The target was the IraD/Gp25-like domain-containing protein.

Target sequence: MNSGMNRTTGKSLTGIDHLRQSILDILSTRIGSRVMRRDYGSRVAELIDAPVNNAFAVALYAAVAEALDKWEPRFKLKKIDFKMVEAGKVSLSFEGIYLPSGKPITMEGLLIK

Starting antibody Fv, numbered sequentially along each chain: VH: EVQLLQSGAELVRPGALVKLSCKASGFTLTDFSMHWVKQRPEQGLEWFGWIFPEYGDTIYDPKFQGKASITADTSSNTAYLQLSSLTSEDTAVYYCAGNARGTWGMDYWGQGTSVTVSS VL: DVLMTQTPLSLPVSLGDQASISCRSSQSLLLNGGIQKLEWYLQKPGQSPKLLIYKASNRASGVPDRFSGSGSGTDFTLKISRVEAEDLGVYYCFQDLEIPPTFGGGTKLEIK

Predicted starting complex, target first:
């Protein structure tokens, strides 16, 4: 099983746990905010500040898909759901495929502000 | 300048095992995902493997499962391809190709390693 | 596997001509979010392949603007507005939407 480093605890992570941490990091990072890699991240935080409507859902989906395609190629995104937790905070849920294993996976409760 | 330098040509017998190397310079290997591509004599390109050196994850074309084993050694900045149970079908040039994280496509290619399997 | 069919297999040209190469995939290459997962590569004689186009229509760094890519879904085209001697070689389309990623069979651009 492939492994990585838990950014919170420093412990080794197995493949899917590492994937979840990577996805959360990408989507939570505002583009331009990382000193060593200013193009890293997503536009999700910018979009959360806008009113939620049908245009929002489409824009959110596109922002997530582009960021993951660019920065996390191990994951093939199939489906996104979201819930507004409060103003400026969204909970994302994903269905997709972890490509190294070919296994379908789900991820829930990714909080982005 | 990023370069991918591959190991030299191999002449081997059927049933043998060979290990090819692809050394990155100008960047740290963990900044790449690395692909492996096969080209048989006077034929087209055939993708067969992908490794993410930072994470250690690999993806193989099912047709190459058990034939190819892809690894990376981040301390030596080198990716490796091992081919086992060689047959004449494995006679080809083998390329490593890198995708720098944050970009699209295989934008860095090694010069290729020729493997010839003859009895 | 996604089948990538290129036409023509061989394309003889005179220098300065426009060239057009077609690639058709057996299924849509559209990723959720609007990204076309189609790339074009050129392999010049005796050389490694080099990336020309990514996401169907974006030129890679250092690629001359006489190269342009277009298309969507299953039908894609690479155009060279004015062929130069350095453009000769074999052109491959490549999809990386589905595992395994697959190349087309190639189109050889050669002098008449």
């Amino acid at each position: 099983m492939n492994s990585g480093m838990n950014r919170t605890t420093g412990k080794s992570l197995t493949g899917i746990d590492h994937l979840r941490q990577s996805i959360l990091d990408i989507l939570s990072t505002r583009i331009g905010s990382r000193v060593m890699r200013r193009d890293y991240g997503s536009r999700v935080a910018e979009l959360i500040d806008a009113p939620v409507n049908n245009a929002f859902a489409v824009a959110l989906y596109a922002a997530v898909a582009e960021a993951l395609d660019k920065w996390e190629p191990r994951f093939k995104l199939k489906k996104i759901d979201f819930k507004m937790v409060e103003a400026g905070k969204v909970s994302l849920s994903f269905e997709g495929i972890y490509l190294p294993s070919g296994k379908p996976i789900t991820m829930e409760g990714l909080l982005i502000k | 300048e990023v370069q991918l330098l591959q190991s030299g040509a191999e002449l081997v017998r059927p049933g043998a095992l060979v290990k090819l190397s692809c050394k990155a310079s100008g960047f740290t290997l963990t900044d790449f995902s690395m692909h492996w591509v096969k080209q048989r004599p006077e034929q087209g390109l055939e993708w067969f493997g992908w490794i993410f050196p930072e994470y250690g994850d690999t993806i193989y074309d099912p047709k190459f499962q058990g034939k190819a084993s892809i690894t990376a050694d981040t301390s030596s900045n080198t990716a490796y391809l091992q081919l086992s149970s060689l047959t004449s079908e494995d006679t080809a040039v083998y390329y490593c190709a890198g995708n720098a994280r944050g970009t699209w496509g295989m934008d860095y290619w090694g010069q290729g390693t020729s493997v010839t399997v003859s009895s | 596997d996604v089948l990538m069919t290129q036409t023509p297999l061989s394309l003889p040209v005179s220098l300065g001509d426009q060239a057009s190469i077609s690639c058709r995939s057996s299924q849509s290459l559209l990723l959720n979010g609007g990204i076309q997962k189609l790339e074009w590569y050129l392999q010049k004689p005796g050389q490694s392949p080099k990336l020309l186009i990514y996401k169907a229509s974006n030129r890679a760094s250092g690629v001359p603007d006489r190269f342009s890519g277009s298309g969507s879904g299953t039908d894609f085209t690479l155009k060279i507005s004015r062929v130069e001697a350095e453009d000769l070689g074999v052109y491959y389309c490549f999809q990386d939407l589905e595992i395994p990623p697959t190349f087309g069979g190639g189109t050889k651009l050669e002098i008449k």

All structures and binding changes described here came from computational prediction, not from measurement.

Mutating light Leu31 to Trp and light Gly34 to Val was expected to raise affinity for the target. Both sit in CDR-L1. Leu31 had rested against target Asp69, and the larger Trp also reached Ala65 and Leu77. Val34 met target Ala62, where glycine had made no steady contact, while light Lys37 stopped packing against Asp69. Covering more nonpolar surface probably helped, though neither mutation was tested alone. This variant became the incumbent, the design on which further mutations were made.

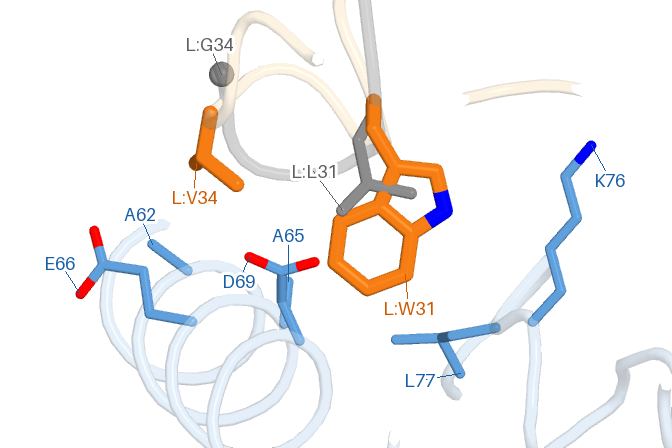
Light Leu31 to Trp and Gly34 to Val near target Ala62, Ala65, Asp69 and Leu77, with old side chains gray, new ones orange and target residues blue. Only one of the repeated predictions is pictured each time, with dashes for its possible hydrogen bonds; the text follows the consensus of the predictions, so the two can differ.

The heavy Asp57 to Gln variant was built from the incumbent and was predicted to be much the weaker binder. In CDR-H2, Asp57 had formed a salt bridge with target Arg74, hydrogen-bonded to Tyr98 and lain against Pro100. Gln kept the latter two contacts and added a hydrogen bond to Asn2, but lost Arg74. A neutral amide apparently could not replace the charge pair, so Asp57 stayed.

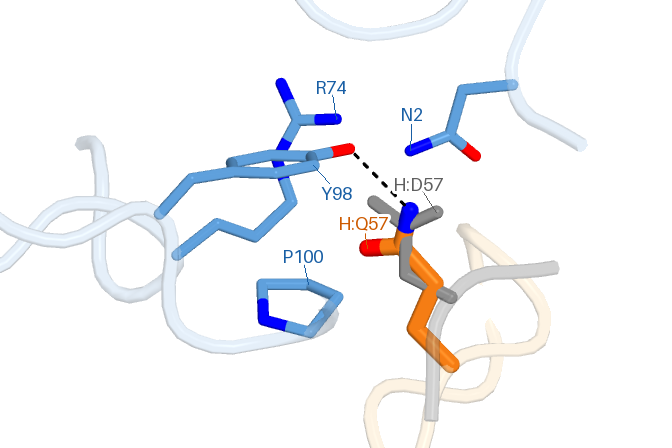
Heavy Asp57 to Gln, with target Asn2, Arg74, Tyr98 and Pro100.

Heavy Gly102 to Ser gave a predicted loss of affinity. This CDR-H3 glycine had only grazed target Asp39, Lys70 and Trp71, whereas Ser made a backbone hydrogen bond to Lys70. The contacts did not explain the loss, although the loop may need glycine's flexibility. The mutation was dropped.

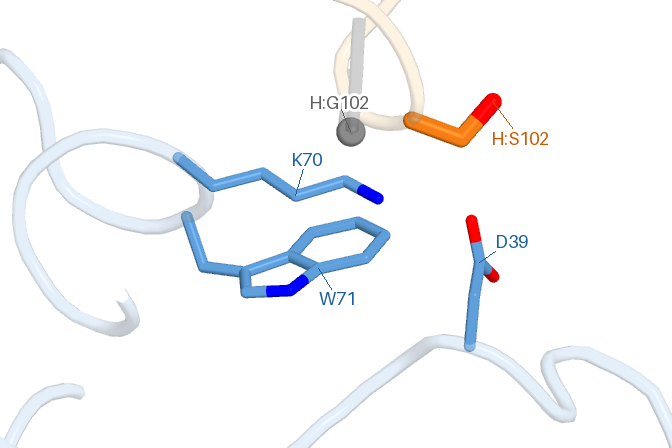
Heavy Gly102 to Ser, with target Asp39, Lys70 and Trp71.

In the presence of heavy Tyr55 to Phe, heavy Arg101 to His and light Ile99 to Ala, modelled binding appeared greatly diminished. In CDR-H2, Phe55 kept tyrosine's contact with target Arg74 but lost His18. In CDR-H3, Arg101 had packed against Trp71 and made a backbone hydrogen bond to Arg37, while His merely brushed Trp71. In CDR-L3, Ala99 gave up a faint contact with target Leu99. The loss could not be assigned to any one mutation, and none was kept.

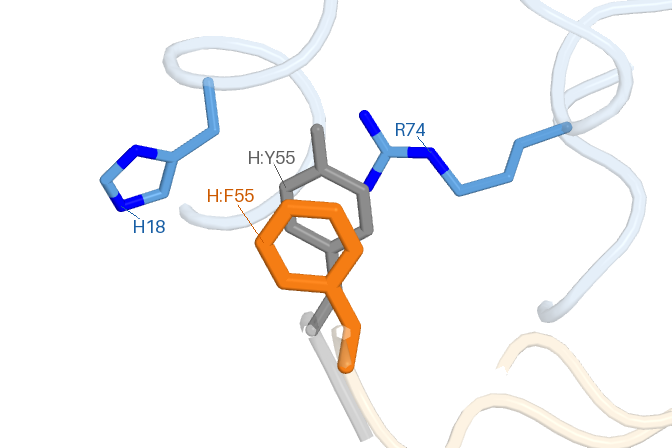
Heavy Tyr55 to Phe, with target His18 and Arg74.

With heavy Tyr55 to Gly and light Lys37 to Asn in place, predicted binding fell steeply, and the complex could not be modelled with confidence. Gly removed the ring that had lain against target His18 and Arg74, and Asn removed the CDR-L1 charge that had paired with Asp69. Weakening both chains' contacts at once was probably too much. The incumbent stood.

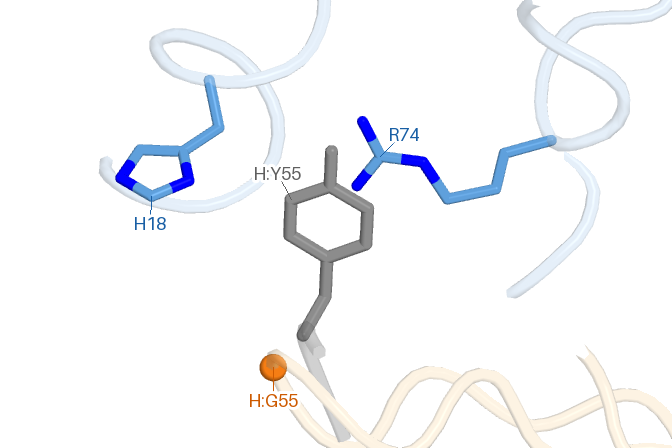
Heavy Tyr55 to Gly, laid onto the earlier design's pose, with target His18 and Arg74.

Heavy Asp57 to Phe was expected to lower affinity sharply, and it left no reliable binding arrangement. A phenyl ring can supply neither the salt bridge to target Arg74 nor the hydrogen bond to Tyr98. As with Gln, the result suggested a need for negative charge here, and Asp57 was retained.

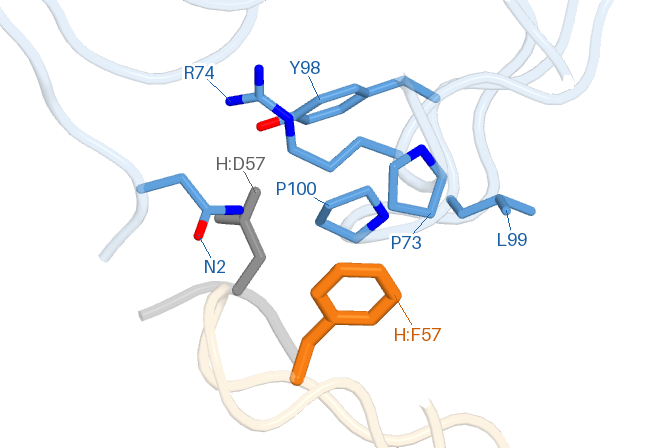
Heavy Asp57 to Phe, with target Arg74, Tyr98 and Pro100.

The light Trp31 to Arg variant was predicted to be the stronger binder. Arg gave up tryptophan's contacts with target Ala65 and Leu77 but stayed against Asp69, adding a salt bridge to it and a hydrogen bond to the Phe75 backbone. Light Lys37 again packed against Asp69, while light Leu97 lost a backbone hydrogen bond to Lys76. Complementing the acidic helix residue seemed worth more than covering it with a ring. This variant became the incumbent.

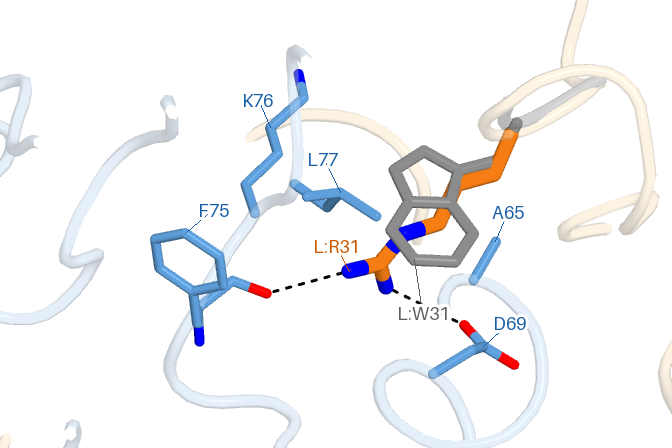
Light Trp31 to Arg, with target Ala65, Asp69, Phe75 and Leu77.

Combining heavy Tyr55 to Gln, light Gly33 to Ala and light Leu97 to Asp brought a predicted gain in affinity. Gln55 preserved the packing against target His18 and Arg74 and added a hydrogen bond to His18. In CDR-L3, Leu97 had scarcely reached target Lys76, but Asp formed a salt bridge and a backbone hydrogen bond with it. Ala33, like the glycine before it, had no steady contact. Light Arg31 shifted from Asp69 and Phe75 toward the like-charged Lys76, and light Ile35 traded Glu66 for Ala65. The new polar pairings plausibly drove the gain, though none was isolated. All three mutations entered the incumbent.

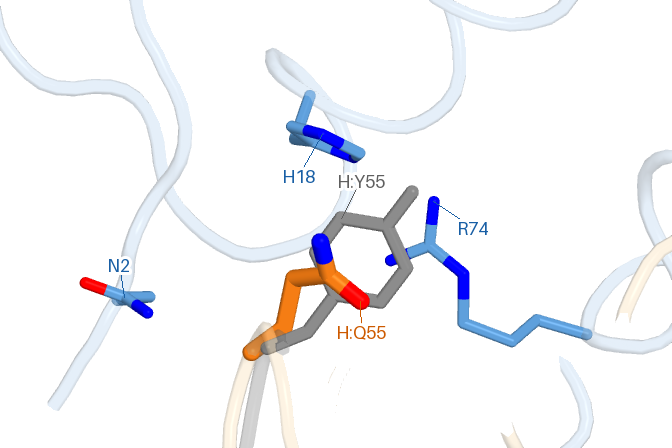
Heavy Tyr55 to Gln, with target His18 and Arg74.

With heavy Gln55 to Asp and light Glu98 to Tyr present, computed binding appeared much reduced. Asp55 formed a salt bridge with target Arg74 but let go of His18, and heavy Asp57 no longer packed against Arg74. In CDR-L3, Tyr98 lost glutamate's salt bridge to target Lys76, and light Asp97 lost its own as well. New contacts elsewhere, including a salt bridge from light Lys55 to Glu66, evidently did not compensate. Either mutation could have been responsible, and both were discarded.

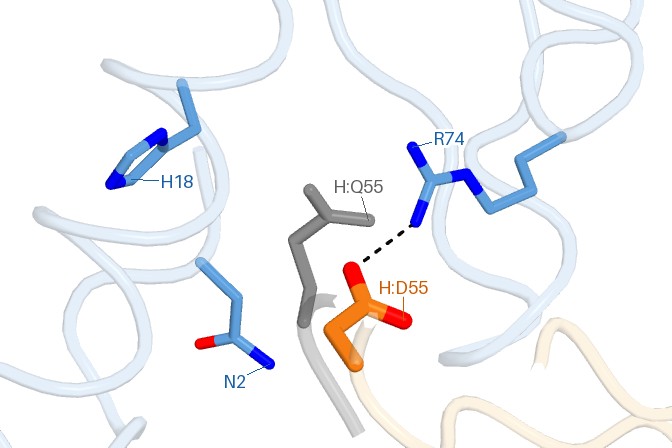
Heavy Gln55 to Asp, with target His18 and Arg74.

With heavy Arg101 changed to Asn, predicted binding stayed about level. In this incumbent, Arg101 lay against target Trp71 but also close to the positive Arg37. Asn made only glancing contact with either, so the lost packing may have been offset by relief from repulsion. The incumbent was unchanged.

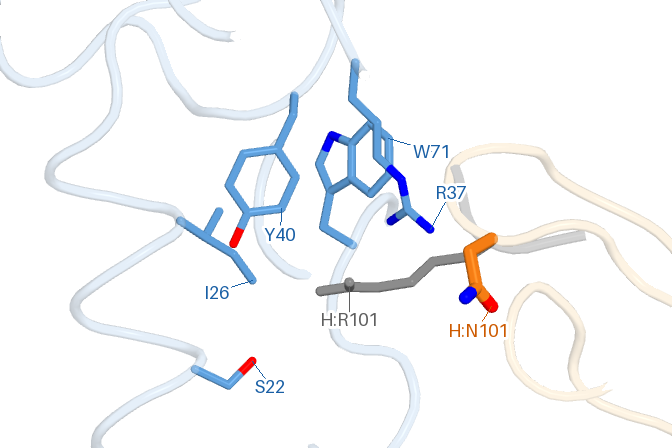
Heavy Arg101 to Asn, with target Arg37 and Trp71.

Heavy Phe52 to Tyr together with heavy Asp57 to Arg was expected to lower affinity severely, and no trustworthy complex emerged. Phe52, in CDR-H2, had rested on target Pro73 and Arg74, and Tyr added a hydroxyl to that ring. Arg57 reversed the charge that had paired with Arg74. The earlier results at 57 made this the likelier cause, but Tyr52 was not tested separately. Neither was kept.

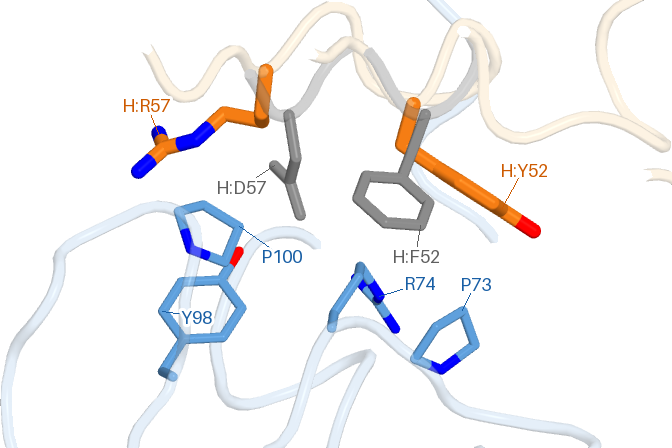
Heavy Phe52 to Tyr and Asp57 to Arg, laid onto the earlier design's pose, with target Pro73, Arg74, Tyr98 and Pro100.

The light Ile99 to Phe variant was predicted to bind neither more strongly nor more weakly than the incumbent. Ile had only skimmed target Leu99, and the larger ring found no lasting contact. The position seemed peripheral, and Ile99 remained.

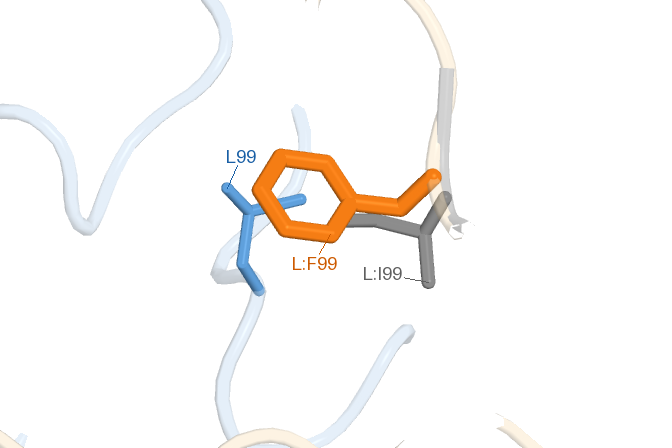
Light Ile99 to Phe, with target Leu99.

Heavy Arg101 to Ser left predicted affinity roughly at parity. Ser lost the packing against target Trp71 but removed the like charge beside Arg37, to which it made a backbone hydrogen bond. A long side chain appeared dispensable here, but the mutation offered no advantage and was not adopted.

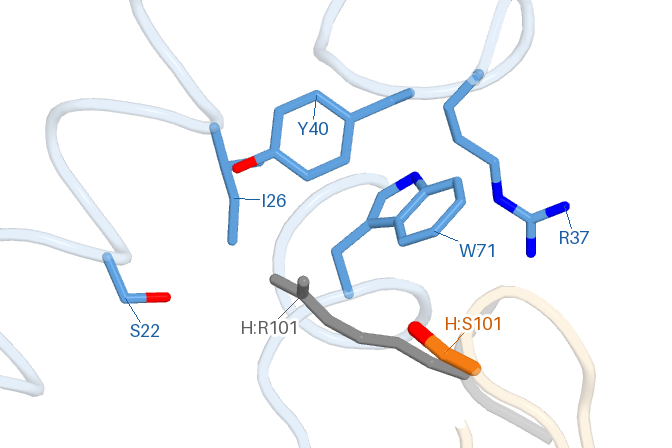
Heavy Arg101 to Ser, with target Arg37 and Trp71.

In the presence of heavy Arg101 to Lys, modelled binding appeared unaffected. Lys also exchanged the Trp71 packing for a backbone hydrogen bond to target Arg37, while keeping a positive charge. Since Asn, Ser and Lys all matched Arg, neither charge nor length seemed to matter much here. Arg101 stayed.

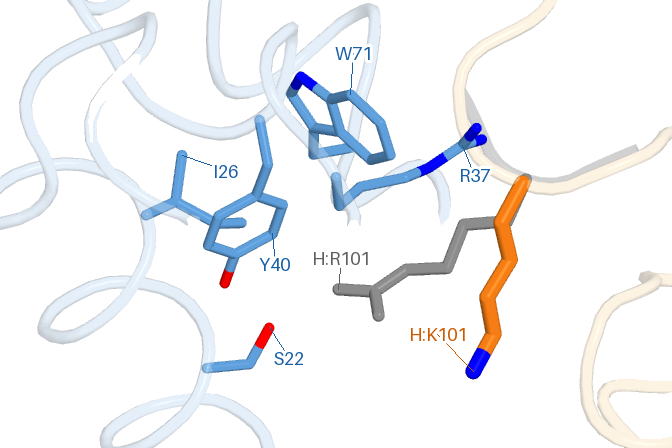
Heavy Arg101 to Lys, with target Arg37 and Trp71.

With heavy Phe52 to Leu and light Ile35 to Leu in place, predicted binding dropped substantially. Leu52 still touched target Arg74 but lost Pro73. In CDR-L1, Leu35 kept isoleucine's contacts with Ala65 and Asp69 and added Glu66, while the hydrogen bond to the Leu77 backbone passed from light Asn32 to Arg31. Aromatic rings pack well against proline, so losing Phe52 was the more plausible, though unproven, cause. The incumbent was kept.

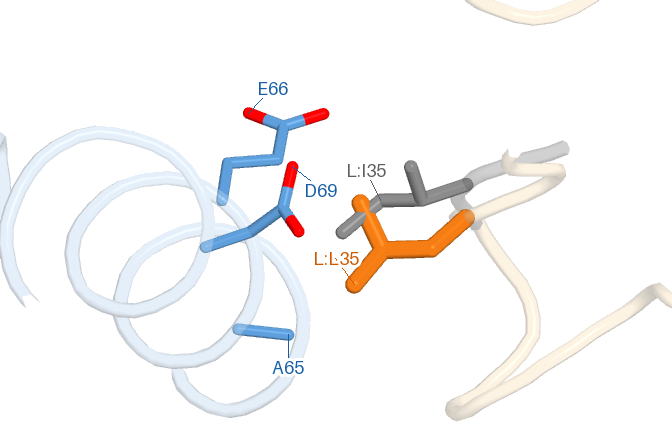
Light Ile35 to Leu, with target Ala65, Glu66 and Asp69.

Light Lys37 to Asn, this time alone, was expected to lower affinity. The salt bridge to target Asp69 disappeared, Asn lay loosely near Lys76 and Leu77, and the antibody shifted on the target. Heavy Trp50 left Pro73 for Leu99, heavy Gln55 stopped packing against His18, and heavy Asp57 stopped packing against Arg74. This suggested that one light-chain charge pair helped position both chains, and Lys37 was retained.

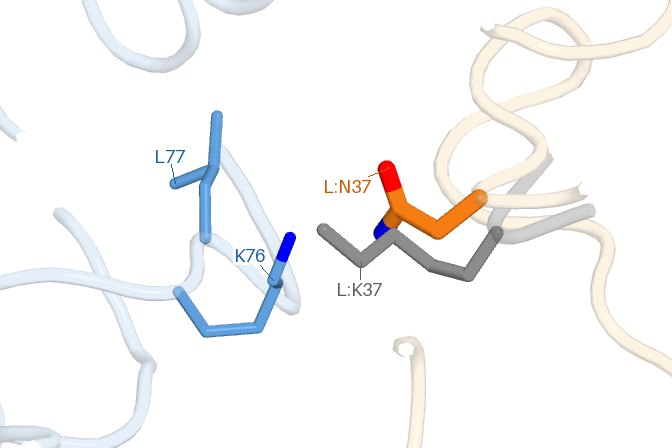
Light Lys37 to Asn, with the old binder laid onto the new pose, beside target Lys76 and Leu77.

The heavy Glu54 to Gly variant was predicted to bind about as well as the incumbent. This CDR-H2 glutamate had no steady target contact, and Gly only brushed Ser3, so there was apparently little to gain or lose. It was not carried forward.

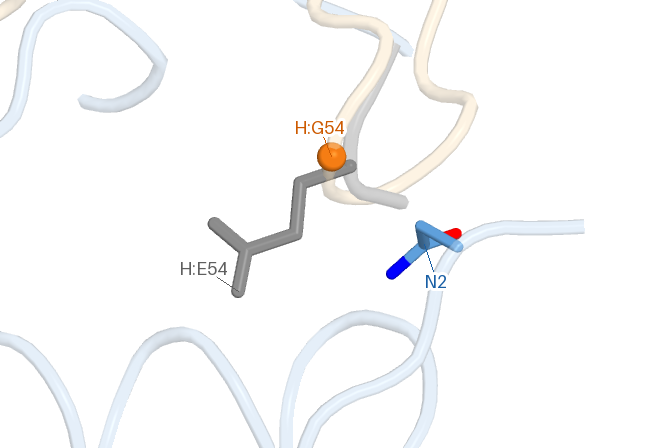
Heavy Glu54 to Gly, with target Asn2.

The best design carried heavy Tyr55 to Gln and light Leu31 to Arg, Gly33 to Ala, Gly34 to Val and Leu97 to Asp. Its interface was modelled with confidence, and it was predicted to bind far better than the starting antibody.

Final sequence: VH: EVQLLQSGAELVRPGALVKLSCKASGFTLTDFSMHWVKQRPEQGLEWFGWIFPEQGDTIYDPKFQGKASITADTSSNTAYLQLSSLTSEDTAVYYCAGNARGTWGMDYWGQGTSVTVSS VL: DVLMTQTPLSLPVSLGDQASISCRSSQSLLRNAVIQKLEWYLQKPGQSPKLLIYKASNRASGVPDRFSGSGSGTDFTLKISRVEAEDLGVYYCFQDDEIPPTFGGGTKLEIK

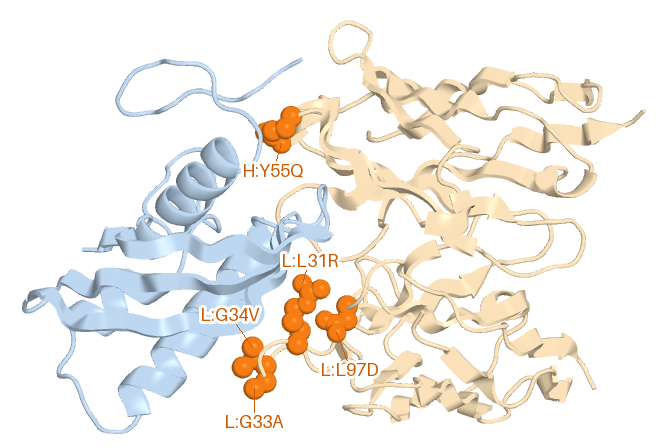
The whole final complex, with the target pale blue, the binder pale orange and the side chains that differ from the start as orange spheres.

Overall, the predictions favored complementing three target charges. Arg74 called for an acid at heavy 57, and Asp69 for a positive side chain at light 37, the two requirements best supported by single mutations. Lys76 was paired with acids at light 97 and 98, although these were changed only in combinations. Arg outperformed Trp at light 31, but its partners later shifted, so its benefit could not be tied to a lasting salt bridge.

Around these charges, the favored design placed aromatic heavy Trp50 and Phe52 against target Pro73, and heavy Gln55 within hydrogen-bonding reach of His18. Nonpolar light Val34 and Ile35 covered Ala62 and Ala65 on the target helix. Heavy Ile59, heavy Trp104 and light Asn32 also contributed contacts but were never varied.

The predictions argued against neutralizing heavy 57 or light 37, against replacing heavy Gly102 with Ser and, less certainly, against giving up contact with target His18, Pro73 or Lys76. Heavy 54, heavy 101 and light 99 tolerated the single mutations tried but offered no predicted gain.